# Antibody Fv design against a Bacteroidota rhodanese domain-containing protein

The starting design is an antibody Fv modelled against a rhodanese domain-containing protein from Bacteroidota. All structures and binding effects here are computed predictions, not measurements.

Target: MPLLEKQNKSVIEDVNVEKFSTLIAEKKVQLLDVRTPEEWQEGIINEAIKMNYYDDNFSEQLKTLNKNEPIYVYCKSGNRSRKAATQMEEMGFTKIYNLVGGFSAWRGAAKNVSK

Starting design: VH: QVQLQESGPGLVKPSETLSLTCTVSGGSVSSGSYEWGWIRQPPGKGLEWIGSIFYSGFTNYNPSLKSRVTISVDTSKNQFSLKMNSMTAADTAVYYCARIKKYSSGSGSGKSGLPVQYWGQGTLVTVSS VL: QSALTQPPSVSGAPGQRVAISCTGSSANIGGGRYVHWYQQLPRTAPKLLIYGASKRPSGVPDRFSGSQSGTSASLVITGLQPEDEADYFCQSTDSSNDALVFGTGTKVTVL

Predicted complex (target, then binder):
Amino acid sequence: MPLLEKQNKSVIEDVNVEKFSTLIAEKKVQLLDVRTPEEWQEGIINEAIKMNYYDDNFSEQLKTLNKNEPIYVYCKSGNRSRKAATQMEEMGFTKIYNLVGGFSAWRGAAKNVSK
Amino acid sequence: QVQLQESGPGLVKPSETLSLTCTVSGGSVSSGSYEWGWIRQPPGKGLEWIGSIFYSGFTNYNPSLKSRVTISVDTSKNQFSLKMNSMTAADTAVYYCARIKKYSSGSGSGKSGLPVQYWGQGTLVTVSS
Amino acid sequence: QSALTQPPSVSGAPGQRVAISCTGSSANIGGGRYVHWYQQLPRTAPKLLIYGASKRPSGVPDRFSGSQSGTSASLVITGLQPEDEADYFCQSTDSSNDALVFGTGTKVTVL
């Protein structure tokens, strides 16, 4: 069955800060911050849902999200969020946007953060 | 109960590719709580992380080795593997496979970590003509 | 990825206390990342000794303790025993890329 897995399998789109900012400007988006509580103290993007990637029950927390709606996910640098995205893809999420460069890139582009 | 066992050749010629496999028993590679790693130790020296893989196939590599390393996972065989191209004498080391646990203490500190919970016994790989 | 700095060696007589420092930076320990410790007996694989700065896995005696503050951590062995003669490594995670970062290692000698 190996060749069937090659076609049209990616539901993950890696996007830069400008595109991520435009996409999350819509109301009622599922915006997920997978950083740590210490990192959240530095601010979050908009009203992101906070789910620490390192939590033992992270996989269970992901089940509370709506798989039929897009997920917009970020971490500090893009690495943890990309891992989370691959996990969400395996769980059946249909569209996932990953912020390239994460919160660091967001701050470097002088975008607003919330507390 | 979880055990990790490295397998592969102990001797590799210069410029050739190292290929190692880690067989996991007493537990499953398919878990969101763990990552699966390769770590090496040159004789008499310290430990160097090579890279890790999540069961979904996502990899994270040591930047200094990334250009010549590939880590893969085969969930049907409960195994993960390391390939390292262009081997030289500097790559002679004991190679360990590892189960890495995602860790957070919950509330309070806000800190997190990736401790290596279990190590394989290690396999010596010598690069020699 | 920069290594965490440890003293090359420490020594003590049986029953005494030894301490091993582990010094990192804001990019790892100081960036909200725990320190973990491993014991490596001669010609064996490392074994997890302390995780989450101070927690002991089952089977590790309470004479091993750990702490962490700022960009540094410490492993303390009280009541030093001959079987504690080993290499000890600290480890943390780089906060920017999730790379595992090991310390340079410390040989503990029991006199």

Numbering is sequential along each chain. Antibody residues are labelled heavy-chain or light-chain, and all others belong to the target.

Heavy-chain CDR-H2 lies along the target helix bearing Arg82, Lys83, Thr86, Gln87 and Glu90, while heavy-chain Glu35 pairs with Lys83. CDR-H3 gathers around the target loop from Asn52 to Asp56, especially Tyr54. Light-chain Arg33 pairs with Glu39, and light-chain Asp98 with Arg80 and Lys83.

## Step 1: heavy-chain F58A

Heavy-chain Phe58 rests against target Arg82 and Lys83. Cutting it to alanine outperforms the start by a wide margin in silico, giving the current lead.

The alanine still touches Lys83. Elsewhere, heavy-chain Glu35 now packs against Lys83, and hydrogen bonds link heavy-chain Ser112 to Asn52 and light-chain Arg33 to Tyr54. The Fv may settle better without this particular ring, though size alone need not be the cause.

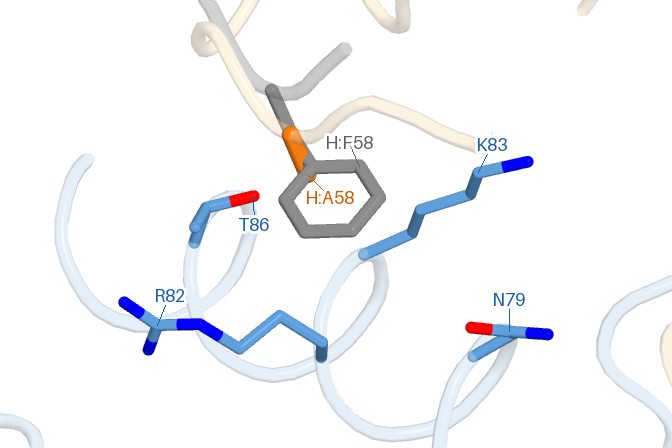
Heavy-chain F58A beside target Asn79, Arg82, Lys83 and Thr86, with the old side chain gray, the new one orange and target residues blue. Only one of the repeated predictions is pictured each time, with dashes for its possible hydrogen bonds; some don't hold up in repeat predictions, and the text doesn't count them.

## Step 2: heavy-chain E35Y and light-chain R33W

Heavy-chain Glu35 hydrogen-bonds to Tyr53 and forms a salt bridge with Lys83. Light-chain Arg33 pairs with Glu39 and contacts Tyr54, close to the like-charged Arg80. With both made aromatic, the design ranks far worse.

No reliable pose emerges. Lost charge pairing is a plausible cause, but the mutations cannot be judged separately.

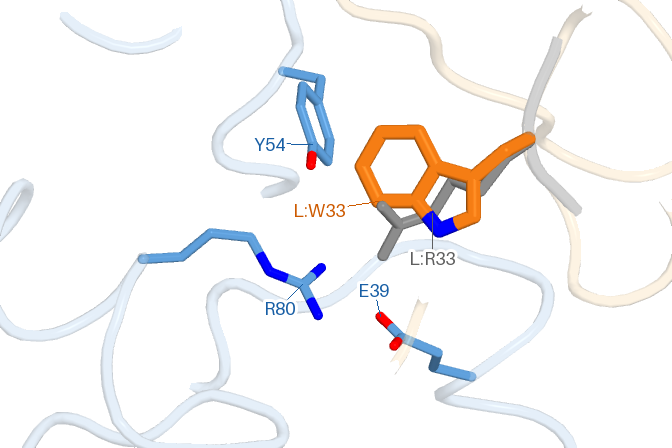
Light-chain R33W overlaid on the earlier pose, with target Glu39, Tyr54 and Arg80.

## Step 3: heavy-chain G32I and light-chain A53S

Heavy-chain Gly32 grazes Ser59 and Gln87, while light-chain Ala53 has no stable target contact. The double mutant is inferior by the score.

The isoleucine packs against Gln87 and the serine stays clear of the target. However, heavy-chain Phe54 loses Gln87 and light-chain Arg33 loses Tyr54, so the new contact may displace more useful ones.

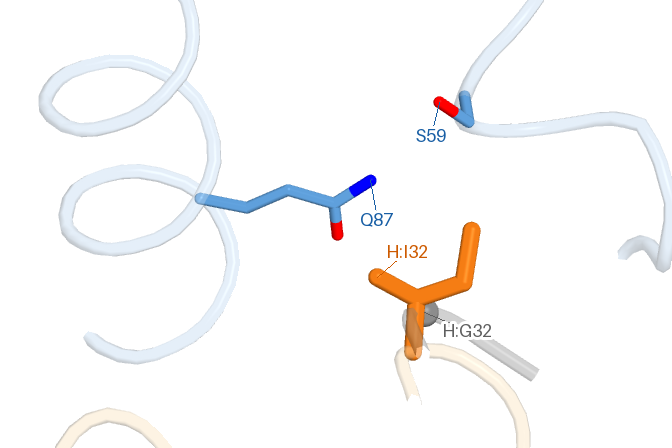
Heavy-chain G32I with target Ser59 and Gln87.

## Step 4: heavy-chain G106T and G113W

In CDR-H3, heavy-chain Gly106 makes no lasting contact and heavy-chain Gly113 only brushes Tyr54. Replacing both underperforms badly in silico.

The complex cannot be placed with confidence. The loop may need glycine's flexibility, or tryptophan may not fit beside Tyr54.

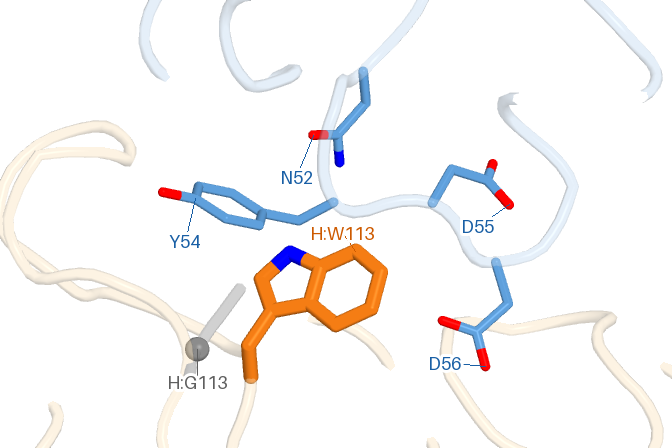
Heavy-chain G113W with target Asn52, Tyr54, Asp55 and Asp56.

## Step 5: heavy-chain Y55R

Heavy-chain Tyr55 lies against Glu90 and hydrogen-bonds to it. Arginine here ranks far worse than the current lead.

There is no dependable pose, even though arginine could in principle pair with glutamate. A flexible charged chain apparently cannot replace the flat ring and its hydroxyl.

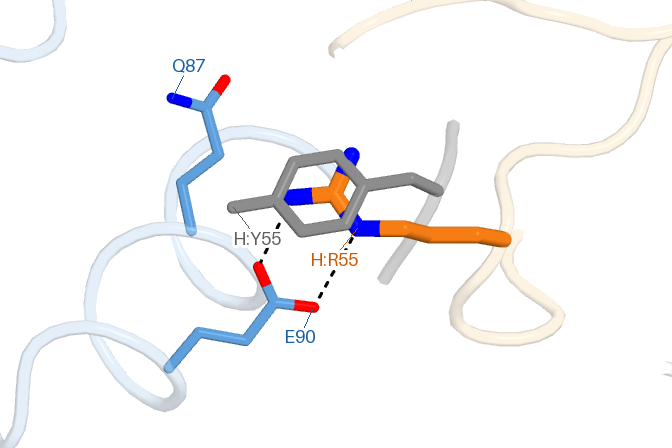
Heavy-chain Y55R with target Gln87 and Glu90.

## Step 6: heavy-chain A58N and S112N

Heavy-chain Ala58 touches Lys83, and heavy-chain Ser112 hydrogen-bonds to Asn52 while resting on Tyr54. By the score, asparagine at both sites is greatly inferior.

The model finds no convincing placement. A polar amide may suit the hydrocarbon stem of Lys83 poorly, or may crowd the serine's site.

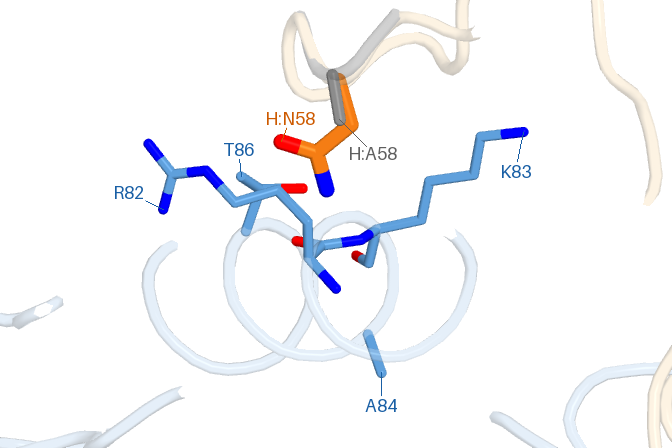
Heavy-chain A58N overlaid on the earlier pose, with target Arg82, Lys83, Ala84 and Thr86.

## Step 7: heavy-chain L114W and light-chain R33G

Heavy-chain Leu114 and light-chain Arg33 both lean on Tyr54, and the arginine also pairs with Glu39. The variant underperforms heavily in silico.

Its pose is uncertain. Extra bulk beside Tyr54, loss of the salt bridge, or both could be responsible.

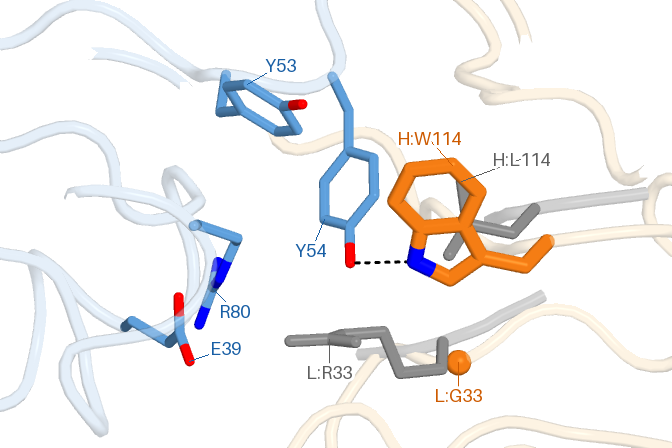
Heavy-chain L114W and light-chain R33G with target Glu39, Tyr53, Tyr54 and Arg80.

## Step 8: heavy-chain E35D and P115V

Heavy-chain Glu35 engages Tyr53 and Lys83, whereas heavy-chain Pro115 has no steady partner on the target. This pair of mutations ranks better, and both pass into the current lead.

The aspartate keeps only the Lys83 salt bridge, and the valine makes no stable contact. Heavy-chain Ala58 loses Lys83, and light-chain Gly32 and Arg33 lose hydrogen bonds to Glu38 and Tyr54, respectively. These contacts do not explain the gain.

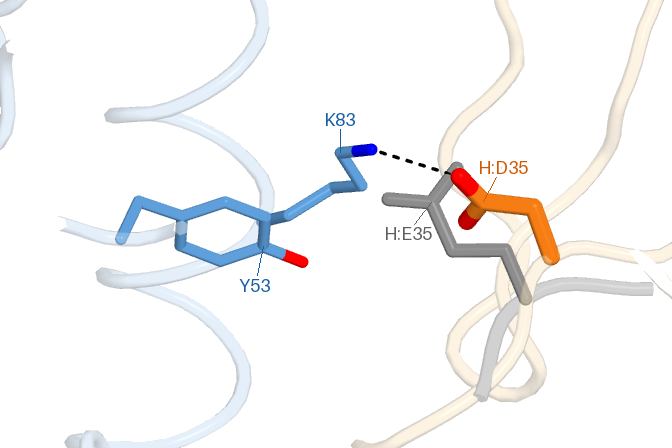
Heavy-chain E35D with target Tyr53 and Lys83.

## Step 9: heavy-chain G108I and S109V

Heavy-chain Gly108 skims Pro37 and Trp40, and heavy-chain Ser109 skims Pro37 and Glu38. The mutant ranks about level with the current lead, which stays.

The isoleucine packs against Pro37 while the valine has no lasting contact, suggesting little net benefit from greasier side chains at this edge.

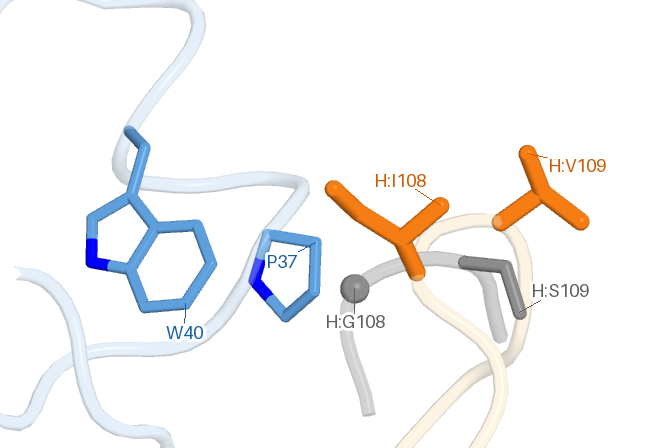
Heavy-chain G108I and S109V with target Pro37 and Trp40.

## Step 10: light-chain D98P

Light-chain Asp98 hydrogen-bonds to Tyr54 and sits against Arg80 in a salt bridge. Proline proves far inferior by the score.

No trustworthy pose remains. Proline can supply neither polar interaction, and its rigid backbone may also distort CDR-L3.

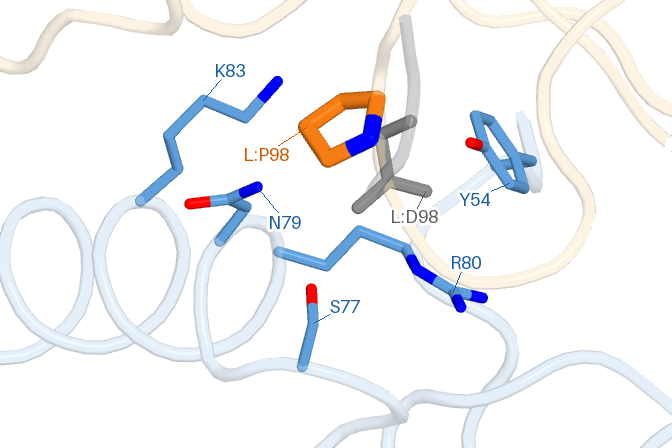
Light-chain D98P overlaid on the earlier pose, with target Tyr54, Ser77, Asn79, Arg80 and Lys83.

## Step 11: heavy-chain A58I and light-chain S96E

Heavy-chain Ala58 now touches Arg82, and light-chain Ser96 makes a backbone hydrogen bond to Ser77. The mutated design outperforms the current lead in silico and replaces it.

The isoleucine spans Arg82, Lys83 and Thr86. The glutamate keeps the backbone bond and adds packing and a salt bridge with Lys76. Either the broader nonpolar contact or the new charge pair could account for the gain.

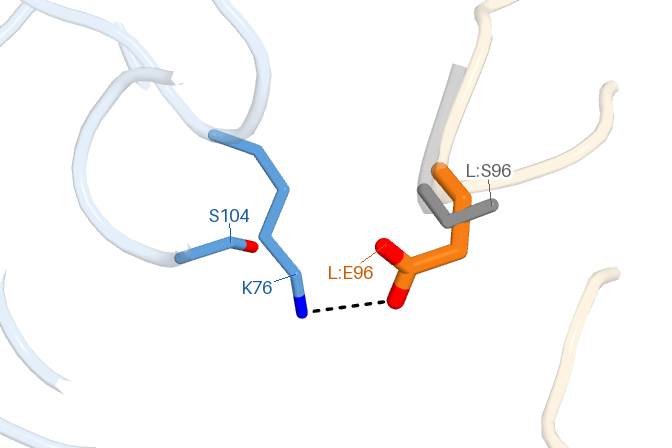
Light-chain S96E with target Lys76 and Ser104.

## Step 12: heavy-chain D35E

Heavy-chain Asp35 forms a salt bridge with Lys83. Restoring glutamate ranks worse.

The longer acid keeps the bridge and adds packing on Lys83, yet aspartate seems to fit the spacing better. This single reversal suggests that E35D contributes to the gain in step 8.

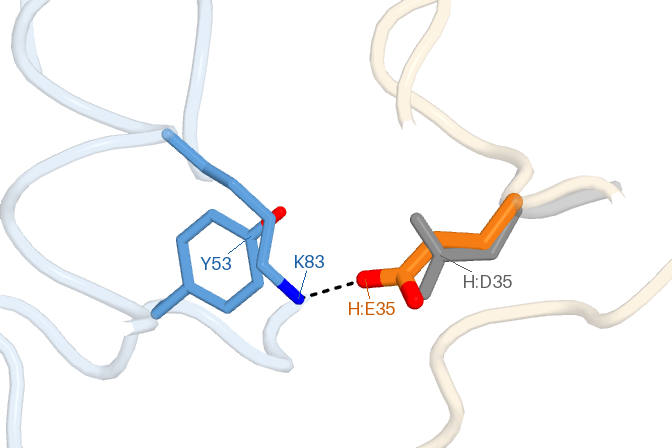
Heavy-chain D35E with target Tyr53 and Lys83.

## Step 13: heavy-chain F54G and K102Y

Heavy-chain Phe54 covers Lys83 and Gln87. Heavy-chain Lys102 lies along Tyr53 and Tyr54 and hydrogen-bonds to the Tyr53 backbone. Changing both is much inferior by the score.

The Fv has no well-defined placement. Glycine removes a packing surface and tyrosine is unlikely to reproduce lysine's backbone bond, so either may be costly.

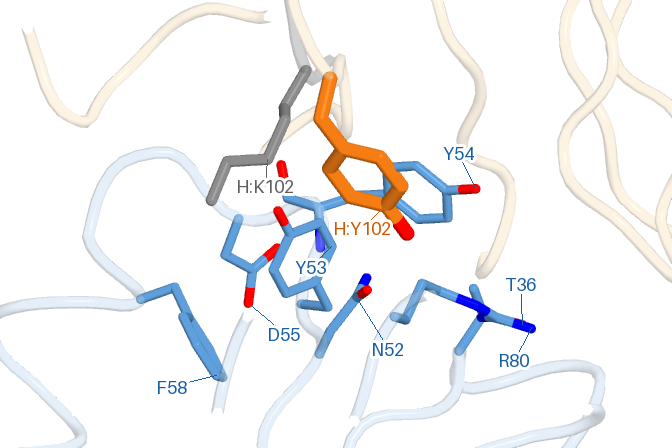
Heavy-chain K102Y overlaid on the earlier pose, with target Thr36, Asn52, Tyr53, Tyr54, Asp55, Phe58 and Arg80.

## Step 14: heavy-chain I58V and K102L

Heavy-chain Ile58 contacts Arg82, Lys83 and Thr86, while heavy-chain Lys102 holds Tyr53 and Tyr54. With valine and leucine, the design ranks far worse.

Again the pose is unreliable. Since the smaller alanine is tolerated at heavy-chain position 58, losing the lysine's amino group is the likelier cause, though it is not tested alone.

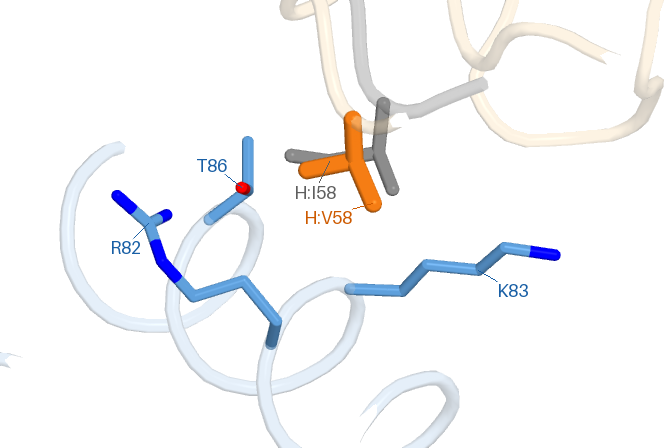
Heavy-chain I58V with target Arg82, Lys83 and Thr86.

## Step 15: heavy-chain I58W and L114I

Heavy-chain Ile58 sits on Arg82, Lys83 and Thr86, and heavy-chain Leu114 on Tyr54. The variant performs about equally in silico and is not adopted.

The tryptophan packs against Arg82 and Lys83 and hydrogen-bonds to Asn79, while the new isoleucine keeps Tyr54. Heavy-chain Phe54 gains Thr86 and light-chain Asp98 bonds to Asn79, but heavy-chain Ser56 loses its Thr86 hydrogen bond. Gains and losses appear to cancel, and a large ring can evidently fit here.

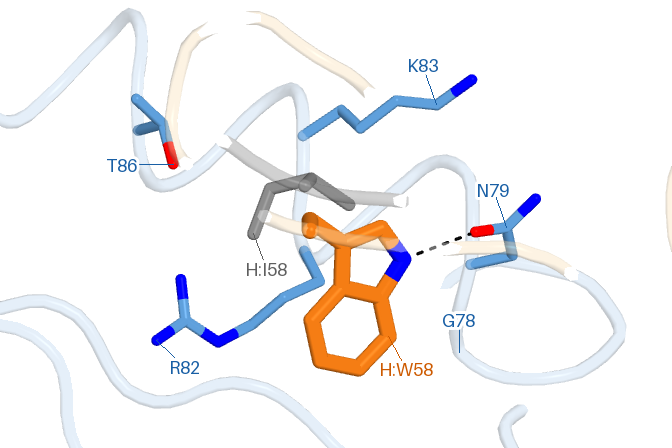
Heavy-chain I58W with target Gly78, Asn79, Arg82, Lys83 and Thr86.

## Step 16: heavy-chain S56E and G108L

Heavy-chain Ser56 nestles against Thr86 and hydrogen-bonds to it, while heavy-chain Gly108 just reaches Pro37. This combination underperforms sharply in silico.

No credible pose results. Isoleucine is tolerated at heavy-chain position 108, so suspicion falls on the glutamate, which may crowd Thr86 or be repelled by Glu90.

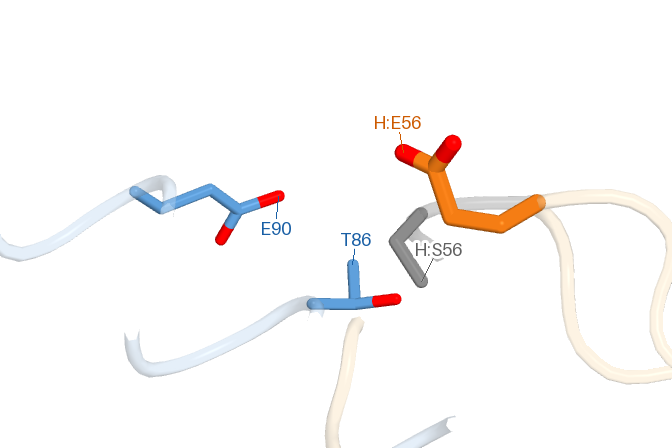
Heavy-chain S56E with target Thr86 and Glu90.

## The final design

The best design comes from step 11 and carries heavy-chain E35D, F58I and P115V with light-chain S96E. It ranks far better than the start, and its predicted interface is confident.

Final design: VH: QVQLQESGPGLVKPSETLSLTCTVSGGSVSSGSYDWGWIRQPPGKGLEWIGSIFYSGITNYNPSLKSRVTISVDTSKNQFSLKMNSMTAADTAVYYCARIKKYSSGSGSGKSGLVVQYWGQGTLVTVSS VL: QSALTQPPSVSGAPGQRVAISCTGSSANIGGGRYVHWYQQLPRTAPKLLIYGASKRPSGVPDRFSGSQSGTSASLVITGLQPEDEADYFCQSTDSENDALVFGTGTKVTVL

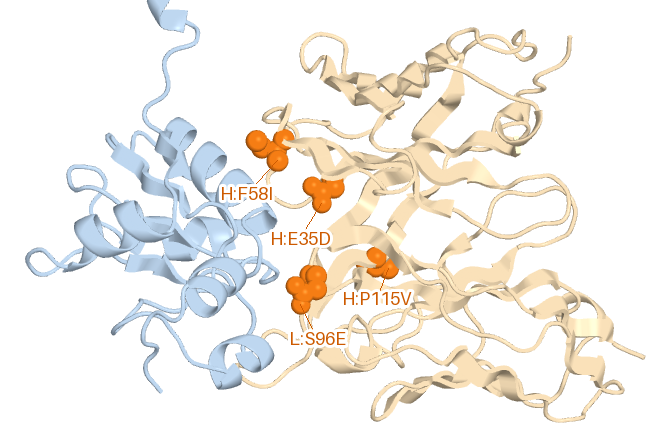
The final complex, with the target pale blue, the Fv pale orange and side chains that differ from the start as orange spheres.

## What this target wants from a binder

The predictions favor acids facing the target's basic residues: a short aspartate at heavy-chain position 35 for Lys83, light-chain Asp98 for Arg80 and, less certainly, light-chain Glu96 for Lys76. Heavy-chain Lys101 and light-chain Arg33 supply the opposite charge for Asp56 and Glu39.

Along the helix, the favored design keeps aromatic heavy-chain Phe54 and Tyr55 and the small hydroxyl of heavy-chain Ser56. Heavy-chain position 58 accepts several nonpolar sizes, with isoleucine in the best design. Around Tyr54, it keeps heavy-chain Lys102, small polar heavy-chain Ser104 and Ser112, and an aliphatic residue at heavy-chain position 114.

The predictions argue against replacing heavy-chain Tyr55 with arginine or light-chain Asp98 with proline. Paired mutations also caution against losing heavy-chain Lys102 or light-chain Arg33, crowding Tyr54 with tryptophan, or placing an acid at heavy-chain position 56. Added contacts alone do not ensure better predicted binding.